Designing a minibinder for a Streptomycetaceae DUF402 domain-containing protein

Here is our target: MLKAGRQKVRYAAAVLHDDGVRIGVTAPWALPRVRDFGFVRFEPGDVFTEHYWRDRWYAVKEVRGPGGRLKGWYCDITRPAVVTDDGVCVEDLDLDLWRSADGGTVLRLDEDEFARSGLAVRDPEAAGRALGALEELEALARGGGFSALLAG

And here is the 70-residue starting binder: QDDEDIYNPYSAALVALARGDREKAEELLEGLSPEELRAFLASFRQMFAALSDARRRSYARYVVEVRRSR

Folding the sequences together gives this model.
């Protein structure tokens, strides 16, 4: 779920599956208004299917609008998820990626925020993992999409 | 215990409803306009309609937390 400029964001979700490595959850769009990114709009009626990994540095979020229409995939670069009995927690590392439903648009997002975060100085290994994760997602997004990654 | 760190009234109301705290949920929803309430229910109903009863119950217990890197 997208941040609203806060240090921490929490929201309710329902668990769809968890195989011990990847946990899938679903949550409704949490803001009362339309958020227009230009390349996609998130709005009331939207539902997110969110995938988190205990061993990968990203989250992949399928966004469907009213009537189940796929809008695309919003991906966050994160540290690996920590999953407990009552939730999933990730640390967002600023980098994001968008893939449109048909794959015709693939965008790297918020690279300026990542550069200004200080992660490359504070934790260069994590910064390297974050950049590698973005490259992996971009290659998938430009190739055939995320179906093989999300199979299981 | 400090205030819940859920950043918007829709999420907070959903958590309260899912946990059976009807009075808190009604309090959180009281300030919403009819249009805001309809918008909230559109997402919630669409999500819930696709879920089994078991998955719906996990909603009451399950929270996603996203933290900013510092």
């Amino acid at each position: 779920m997208l941040k609203a400029g806060r240090q921490k964001v929490r929201y309710a979700a329902a668990v769809l599956h968890d195989d011990g490595v990847r946990i899938g959850v679903t949550a409704p769009w949490a803001l009362p208004r339309v958020r227009d990114f230009g390349f996609v709009r998130f709005e009331p009626g939207d539902v997110f299917t969110e995938h988190y990994w205990r061993d990968r540095w990203y989250a992949v979020k399928e966004v469907r609008g009213p009537g189940g229409r796929l809008k695309g995939w919003y991906c966050d670069i994160t540290r690996p998820a920590v999953v407990t009995d009552d939730g999933v927690c990730v640390e967002d590392l600023d980098l994001d990626l968008w893939r449109s439903a048909d794959g015709g648009t693939v965008l790297r997002l918020d690279e300026d925020e990542f550069a200004r975060s200080g992660l490359a100085v504070r934790d260069p290994e994590a910064a390297g993992r974050a950049l590698g994760a973005l490259e992996e997602l971009e290659a998938l997004a430009r190739g055939g999409g995320f179906s093989a990654l999300l199979a299981g | 215990q400090d205030d819940e760190d859920i950043y918007n009234p829709y999420s907070a109301a959903l958590v309260a409803l899912a946990r059976g705290d009807r009075e808190k949920a009604e309090e959180l929803l009281e300030g919403l306009s009819p249009e805001e309430l309809r918008a909230f229910l559109a997402s919630f109903r669409q999500m819930f309609a696709a879920l089994s009863d078991a998955r719906r119950r996990s909603y009451a217990r399950y929270v996603v937390e996203v933290r900013r890197s510092r």

Let's look at the site. The binder's C-terminal strand lies between two target strands, pairing with the backbone around Gln7 to Tyr11 on one side and Val88 to Asp92 on the other. Nearby, its helices cover a largely nonpolar patch around the target's Pro28. All structures and binding effects here come from computation, not from experiment.

Each candidate makes replacements in the reference, our best binder so far, and is compared with it.

1. We begin with tyrosine 62 to serine and valine 63 to serine. Tyr62 rests against target residues including Val15, Ile23 and Val25, while Val63, on the strand, meets target Arg10. For binding, the pair is predicted to be detrimental. The binder shifts, and position 63 loses its backbone pairing. Lost packing is a likely cause, though we cannot separate the two replacements.

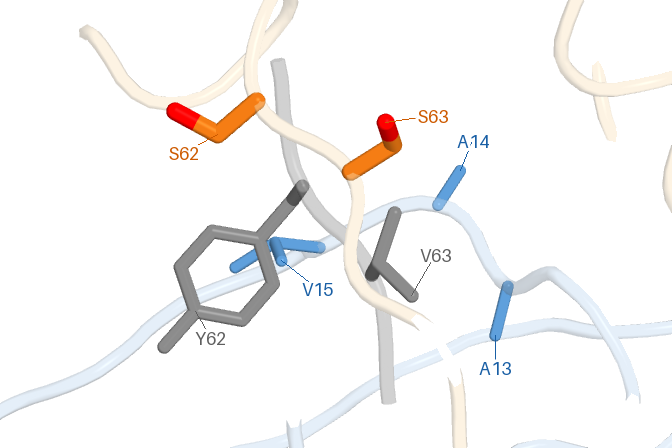
Tyrosine 62 and valine 63 to serine near target Ala13, Ala14 and Val15, with old side chains gray, new ones orange and target residues blue. Here and below, any dashes link polar atoms that lie close in one sampled model; only those that persist from model to model count as bonds in the text.

2. Next come tyrosine 7 to isoleucine and valine 63 to tyrosine. Loop residue Tyr7 touches the target's Arg6, Val9 and Leu31, and Val63 its Arg10. Together they greatly enhance predicted affinity, and this candidate becomes the reference. Ile7 has no lasting contact, while Tyr63 keeps the strand pairing and adds packing against target Asp86 and Gly87. The broad ring may explain the gain, but neither replacement is tested alone.

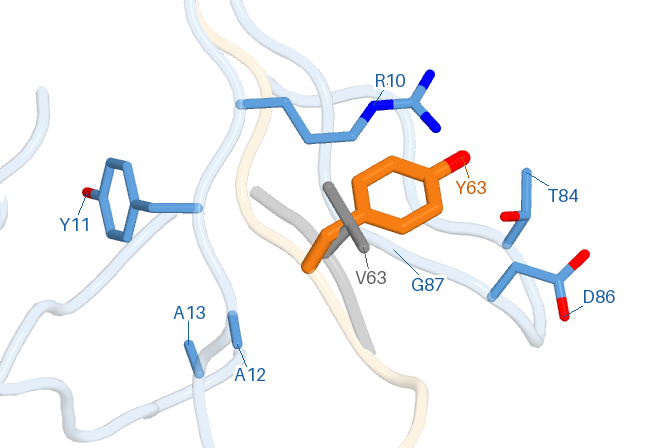
Valine 63 to tyrosine, beside target Arg10, Asp86 and Gly87.

3. Now take aspartate 3 to methionine and methionine 47 to glycine. Loop residue Asp3 grazes target Arg6 and Lys8; Met47, in helix 3, covers target Thr26, Ala27, Pro28 and Val47. Our model suggests that the pair severely hinders recognition. Met3 finds no steady partner, and Gly47 only brushes Pro28. Glycine probably leaves the patch uncovered and may loosen the helix.

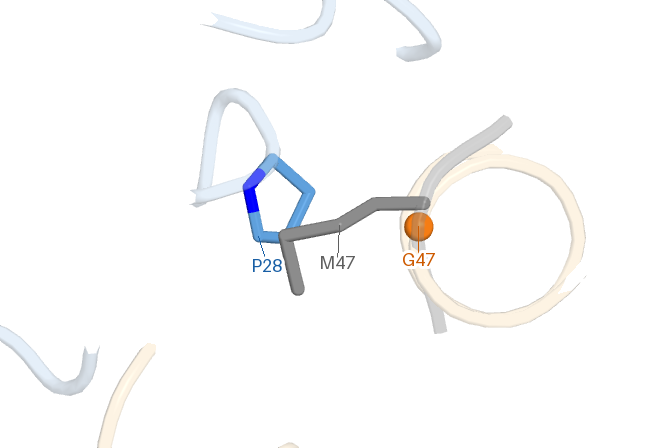
Methionine 47 to glycine, beside target Pro28.

4. Consider tyrosine 63 to serine, where the ring lies against target Arg10, Asp86 and Gly87. For binding, this is predicted to be highly detrimental. The binder can no longer be placed with confidence. Serine has the same backbone hydrogen-bonding groups, so the side chain seems to matter for holding the strand in place.

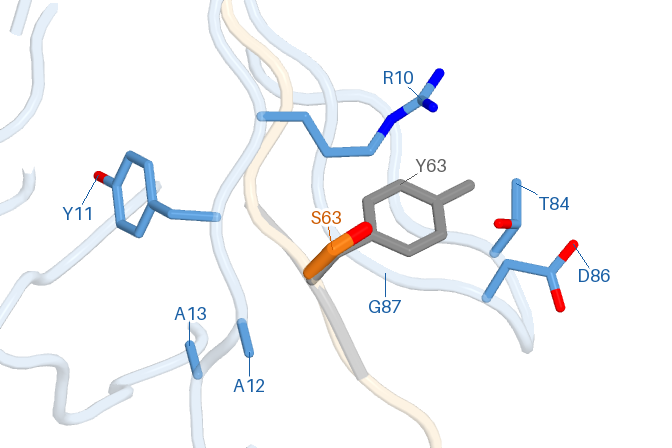
Tyrosine 63 to serine, with target Arg10, Asp86 and Gly87.

5. In helix 4, we change tyrosine 59 to proline. The tyrosine sits on the target's Ala12, Ala13, Ala14 and Pro28. The replacement sharply reduces computed affinity. Pro59 makes no stable contact; presumably we lose a broad packing surface, and proline may also distort the helix.

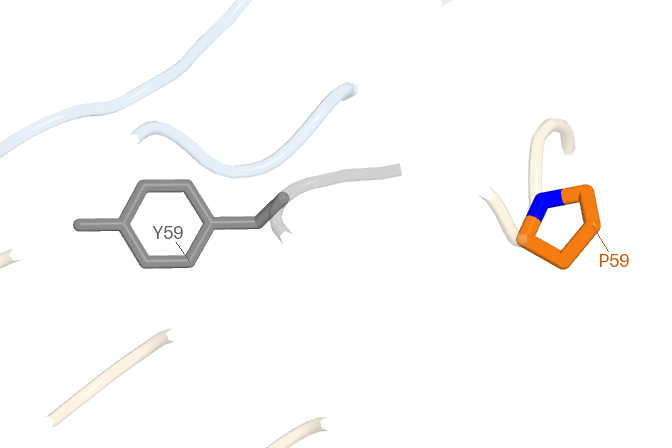
Tyrosine 59 to proline, with the old binder laid onto the new pose.

6. This candidate changes methionine 47 to phenylalanine, over target Thr26, Ala27, Pro28 and Val47. Our model suggests that this enhances recognition, and we carry it forward as the reference. Phe47 touches the same residues, so the likely advantage is fit: a flat, rigid ring may suit this patch better than a flexible chain.

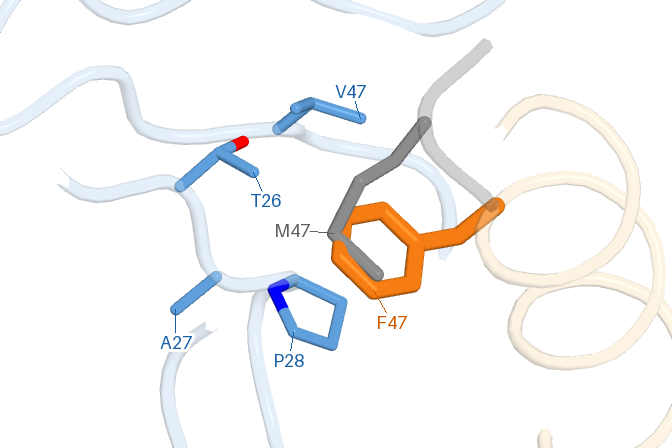
Methionine 47 to phenylalanine, against target Thr26, Ala27, Pro28 and Val47.

7. Here we have aspartate 3 to glutamate in the opening loop and aspartate 53 to arginine in helix 4. Neither aspartate steadily touches the target. For binding, the combination is expected to be strongly detrimental. Glu3 gains a salt bridge to target Arg6, Arg53 finds no regular partner, and contacts elsewhere rearrange. These changes do not clearly explain the loss.

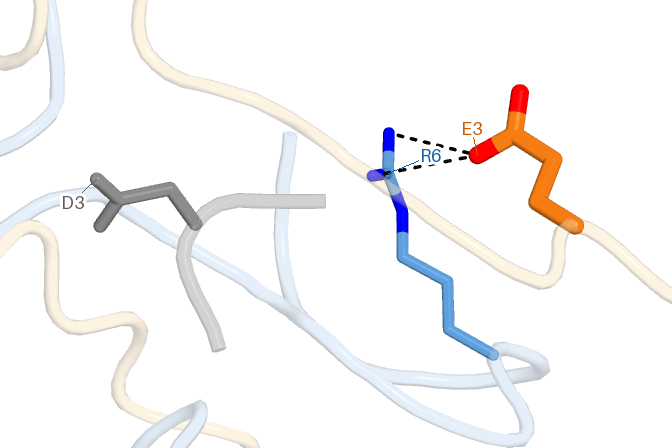
Aspartate 3 to glutamate, near target Arg6.

8. Next is phenylalanine 40 to lysine, in helix 3, where the ring leans on the target loop at Ala30, Leu31 and Pro32. The replacement greatly reduces predicted affinity. Lys40 hydrogen-bonds to the backbone of Leu31, but the packing is gone. A charged side chain appears to be a poor match for this nonpolar loop.

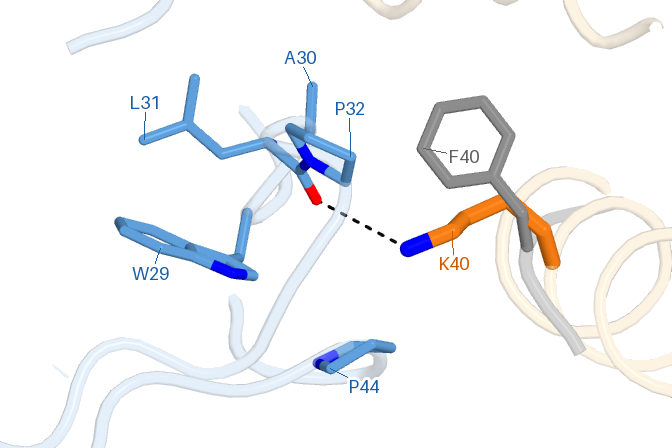
Phenylalanine 40 to lysine, beside target Ala30, Leu31 and Pro32.

9. We now pair tyrosine 10 to histidine with tyrosine 59 to glutamate. Tyr10, in helix 1, touches target Leu31 and Pro32, and Tyr59 covers target Ala12 to Ala14 and Pro28. Our model suggests that recognition is badly hindered. No reliable binding arrangement emerges, perhaps because smaller, more polar residues now face two nonpolar surfaces; their individual effects are unknown.

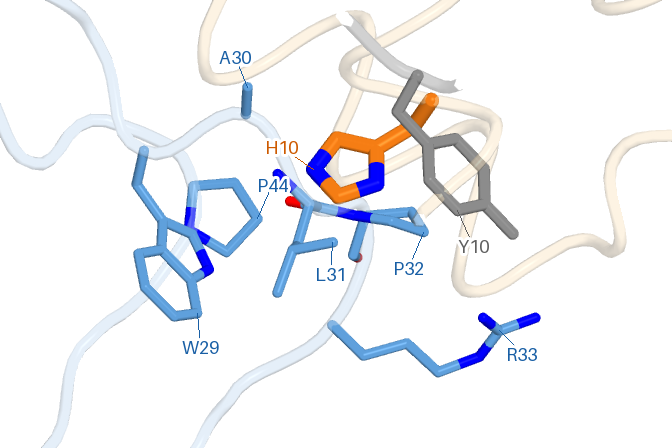
Tyrosine 10 to histidine, laid onto the earlier pose near target Leu31 and Pro32.

10. On the strand, we try valine 64 to isoleucine. The valine contacts target Tyr11 and Tyr52. For binding, the replacement is predicted to be roughly neutral, so the reference keeps valine. Ile64 retains its backbone bond to Tyr11 and also reaches target Ala13, Val25 and Val88. The binder's Tyr62, however, loses hydrogen bonds, which may offset the extra packing.

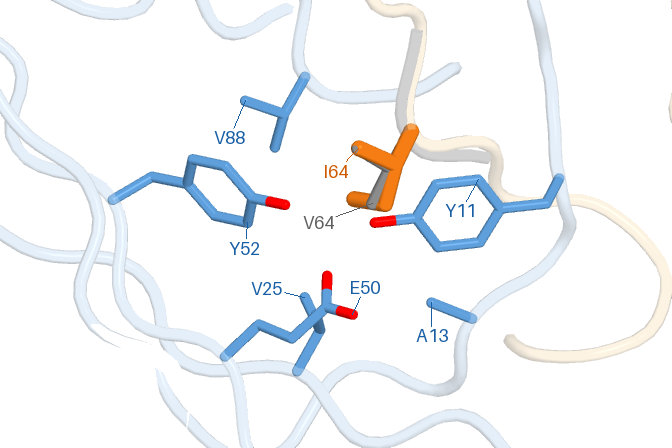
Valine 64 to isoleucine, among target Tyr11, Val25, Tyr52 and Val88.

11. Now come phenylalanine 40 to glutamate and phenylalanine 47 to leucine. These rings cover the target's Ala30 to Pro32 loop and its Pro28 patch, respectively. The pair steeply reduces modelled affinity. Glu40 hardly reaches the loop, and Leu47 keeps target Thr26 and Ala27 but loses Pro28 and Val47. Either loss of nonpolar contact could be responsible.

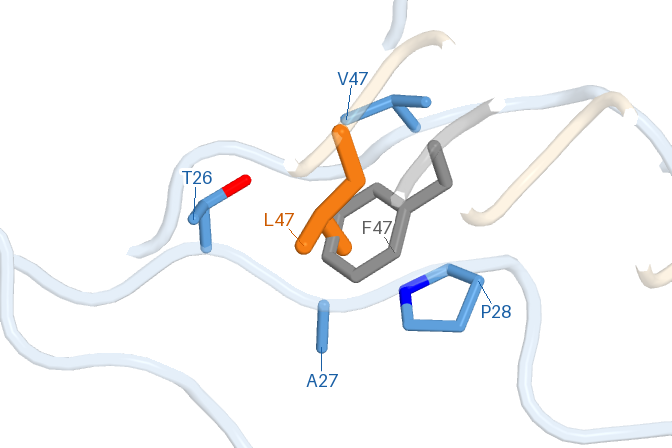
Phenylalanine 47 to leucine, with target Thr26, Ala27, Pro28 and Val47.

12. Take aspartate 2 to asparagine with glutamate 36 to aspartate. Loop residue Asp2 has no steady contact; Glu36, in helix 3, forms a salt bridge with target Arg33. Our model suggests that the pair hinders recognition. Asn2 remains unengaged, and Asp36 only skims target Pro32 and Arg33. The shorter acid probably cannot reach to make the bridge, though Asn2 may contribute too.

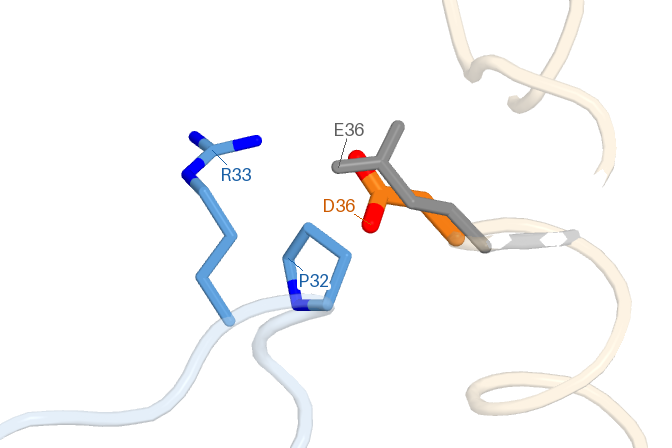
Glutamate 36 to aspartate, near target Pro32 and Arg33.

13. In helix 4, we combine arginine 55 to isoleucine and tyrosine 59 to isoleucine. Arg55 lies against target Leu16, and Tyr59 against target Ala12 to Ala14 and Pro28. For binding, this is computed to be very detrimental. The binder's placement becomes uncertain. Hydrophobicity alone seems insufficient, and isoleucine's branched shape may fit poorly at either position.

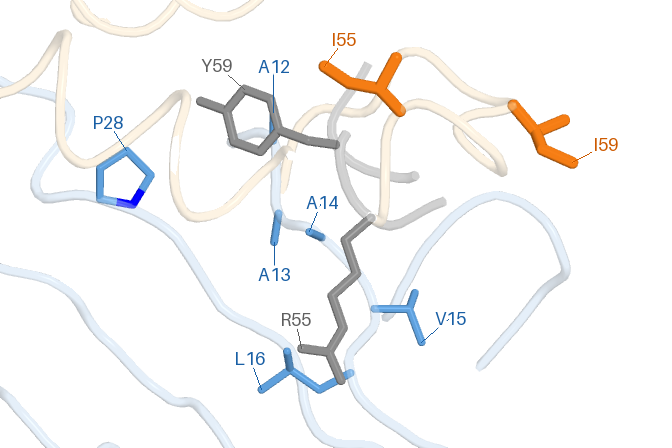
Arginine 55 and tyrosine 59 to isoleucine, laid onto the earlier pose near target Ala12 to Leu16 and Pro28.

14. Next are tyrosine 59 to tryptophan and tyrosine 63 to lysine. Tyr59 covers that same run of alanines, and Tyr63 meets target Arg10, Asp86 and Gly87. The replacements greatly reduce expected affinity. Trp59 holds no steady contact, and Lys63 keeps only backbone bonds. Tryptophan may be too bulky, or lysine unwelcome beside Arg10, or both.

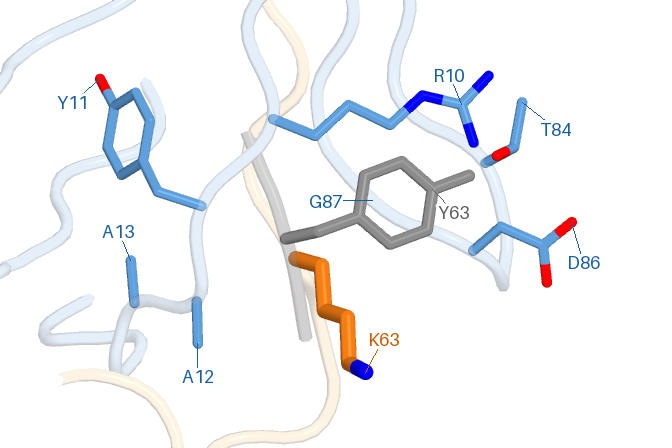
Tyrosine 63 to lysine, beside target Arg10, Asp86 and Gly87.

15. We turn to glutamate 65 to histidine. This strand residue forms a salt bridge with target Arg10 and backbone bonds with target Val88 and Val90. Our model suggests that the replacement strongly hinders recognition. The binder moves, and His65 settles against target Lys8 and Val90, losing the bridge and the Val88 bond. The negative charge likely helps position the strand.

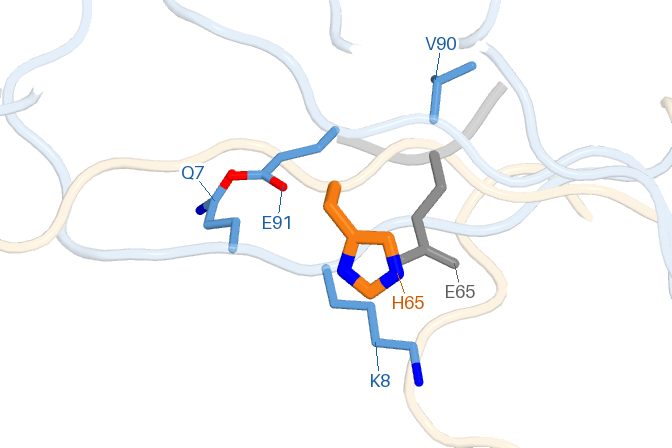
Glutamate 65 to histidine, near target Gln7, Lys8, Val90 and Glu91.

16. Here is tyrosine 63 to lysine on its own, replacing the ring that rests on target Arg10, Asp86 and Gly87. The replacement sharply reduces predicted affinity. Lys63 keeps no persistent contact. As with serine, losing the ring is a plausible cause, and repulsion from Arg10 may add to it.

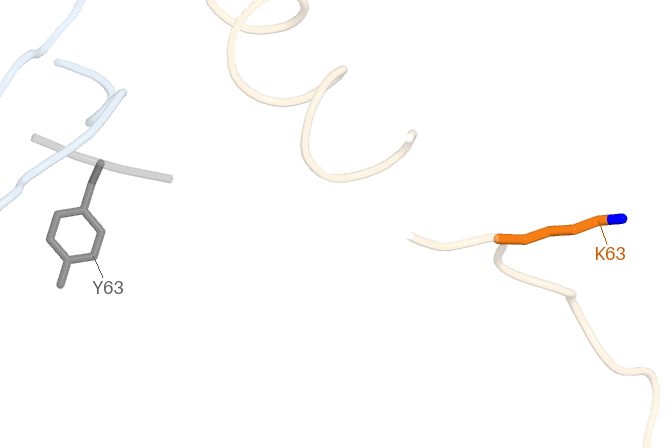
Tyrosine 63 to lysine, with the old binder laid onto the new pose.

The best design overall is candidate 6, carrying tyrosine 7 to isoleucine, methionine 47 to phenylalanine and valine 63 to tyrosine. It is predicted to bind far better than the start, and its interface is modelled with confidence.

Here is its sequence: QDDEDIINPYSAALVALARGDREKAEELLEGLSPEELRAFLASFRQFFAALSDARRRSYARYYVEVRRSR

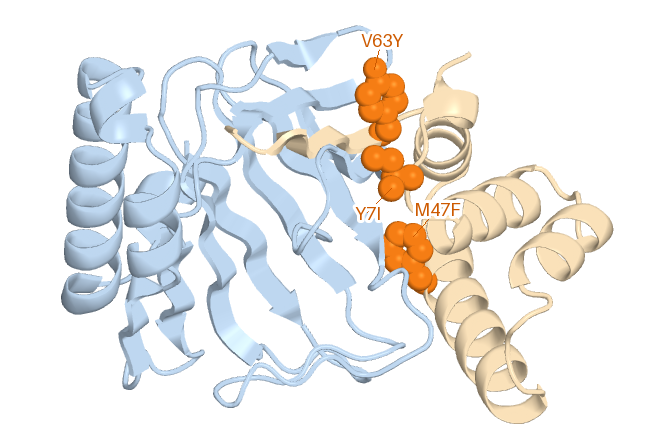
The final complex, with the target pale blue, the binder pale orange and side chains that differ from the start as orange spheres.

So what does this target want? The predictions favor a binder strand, from position 63 to 68, paired with the target along both edges. They favor tyrosine at 63 and glutamate at 65, both meeting target Arg10, while position 64 accepts valine or isoleucine. On the helices, they favor aromatic rings over nonpolar surfaces: phenylalanine at 40 against the target's Ala30 to Pro32 loop, phenylalanine at 47 on its Pro28 patch, and tyrosine at 59 over its run of alanines. The binder's Tyr10, Glu36 and Tyr62 also look worth keeping, though that evidence comes only from paired replacements.

The predictions argue against small or charged residues in place of those rings, against proline at 59, and probably against glycine at 47. Nor is an added contact enough to improve predicted binding, so check what the rest of the interface gives up.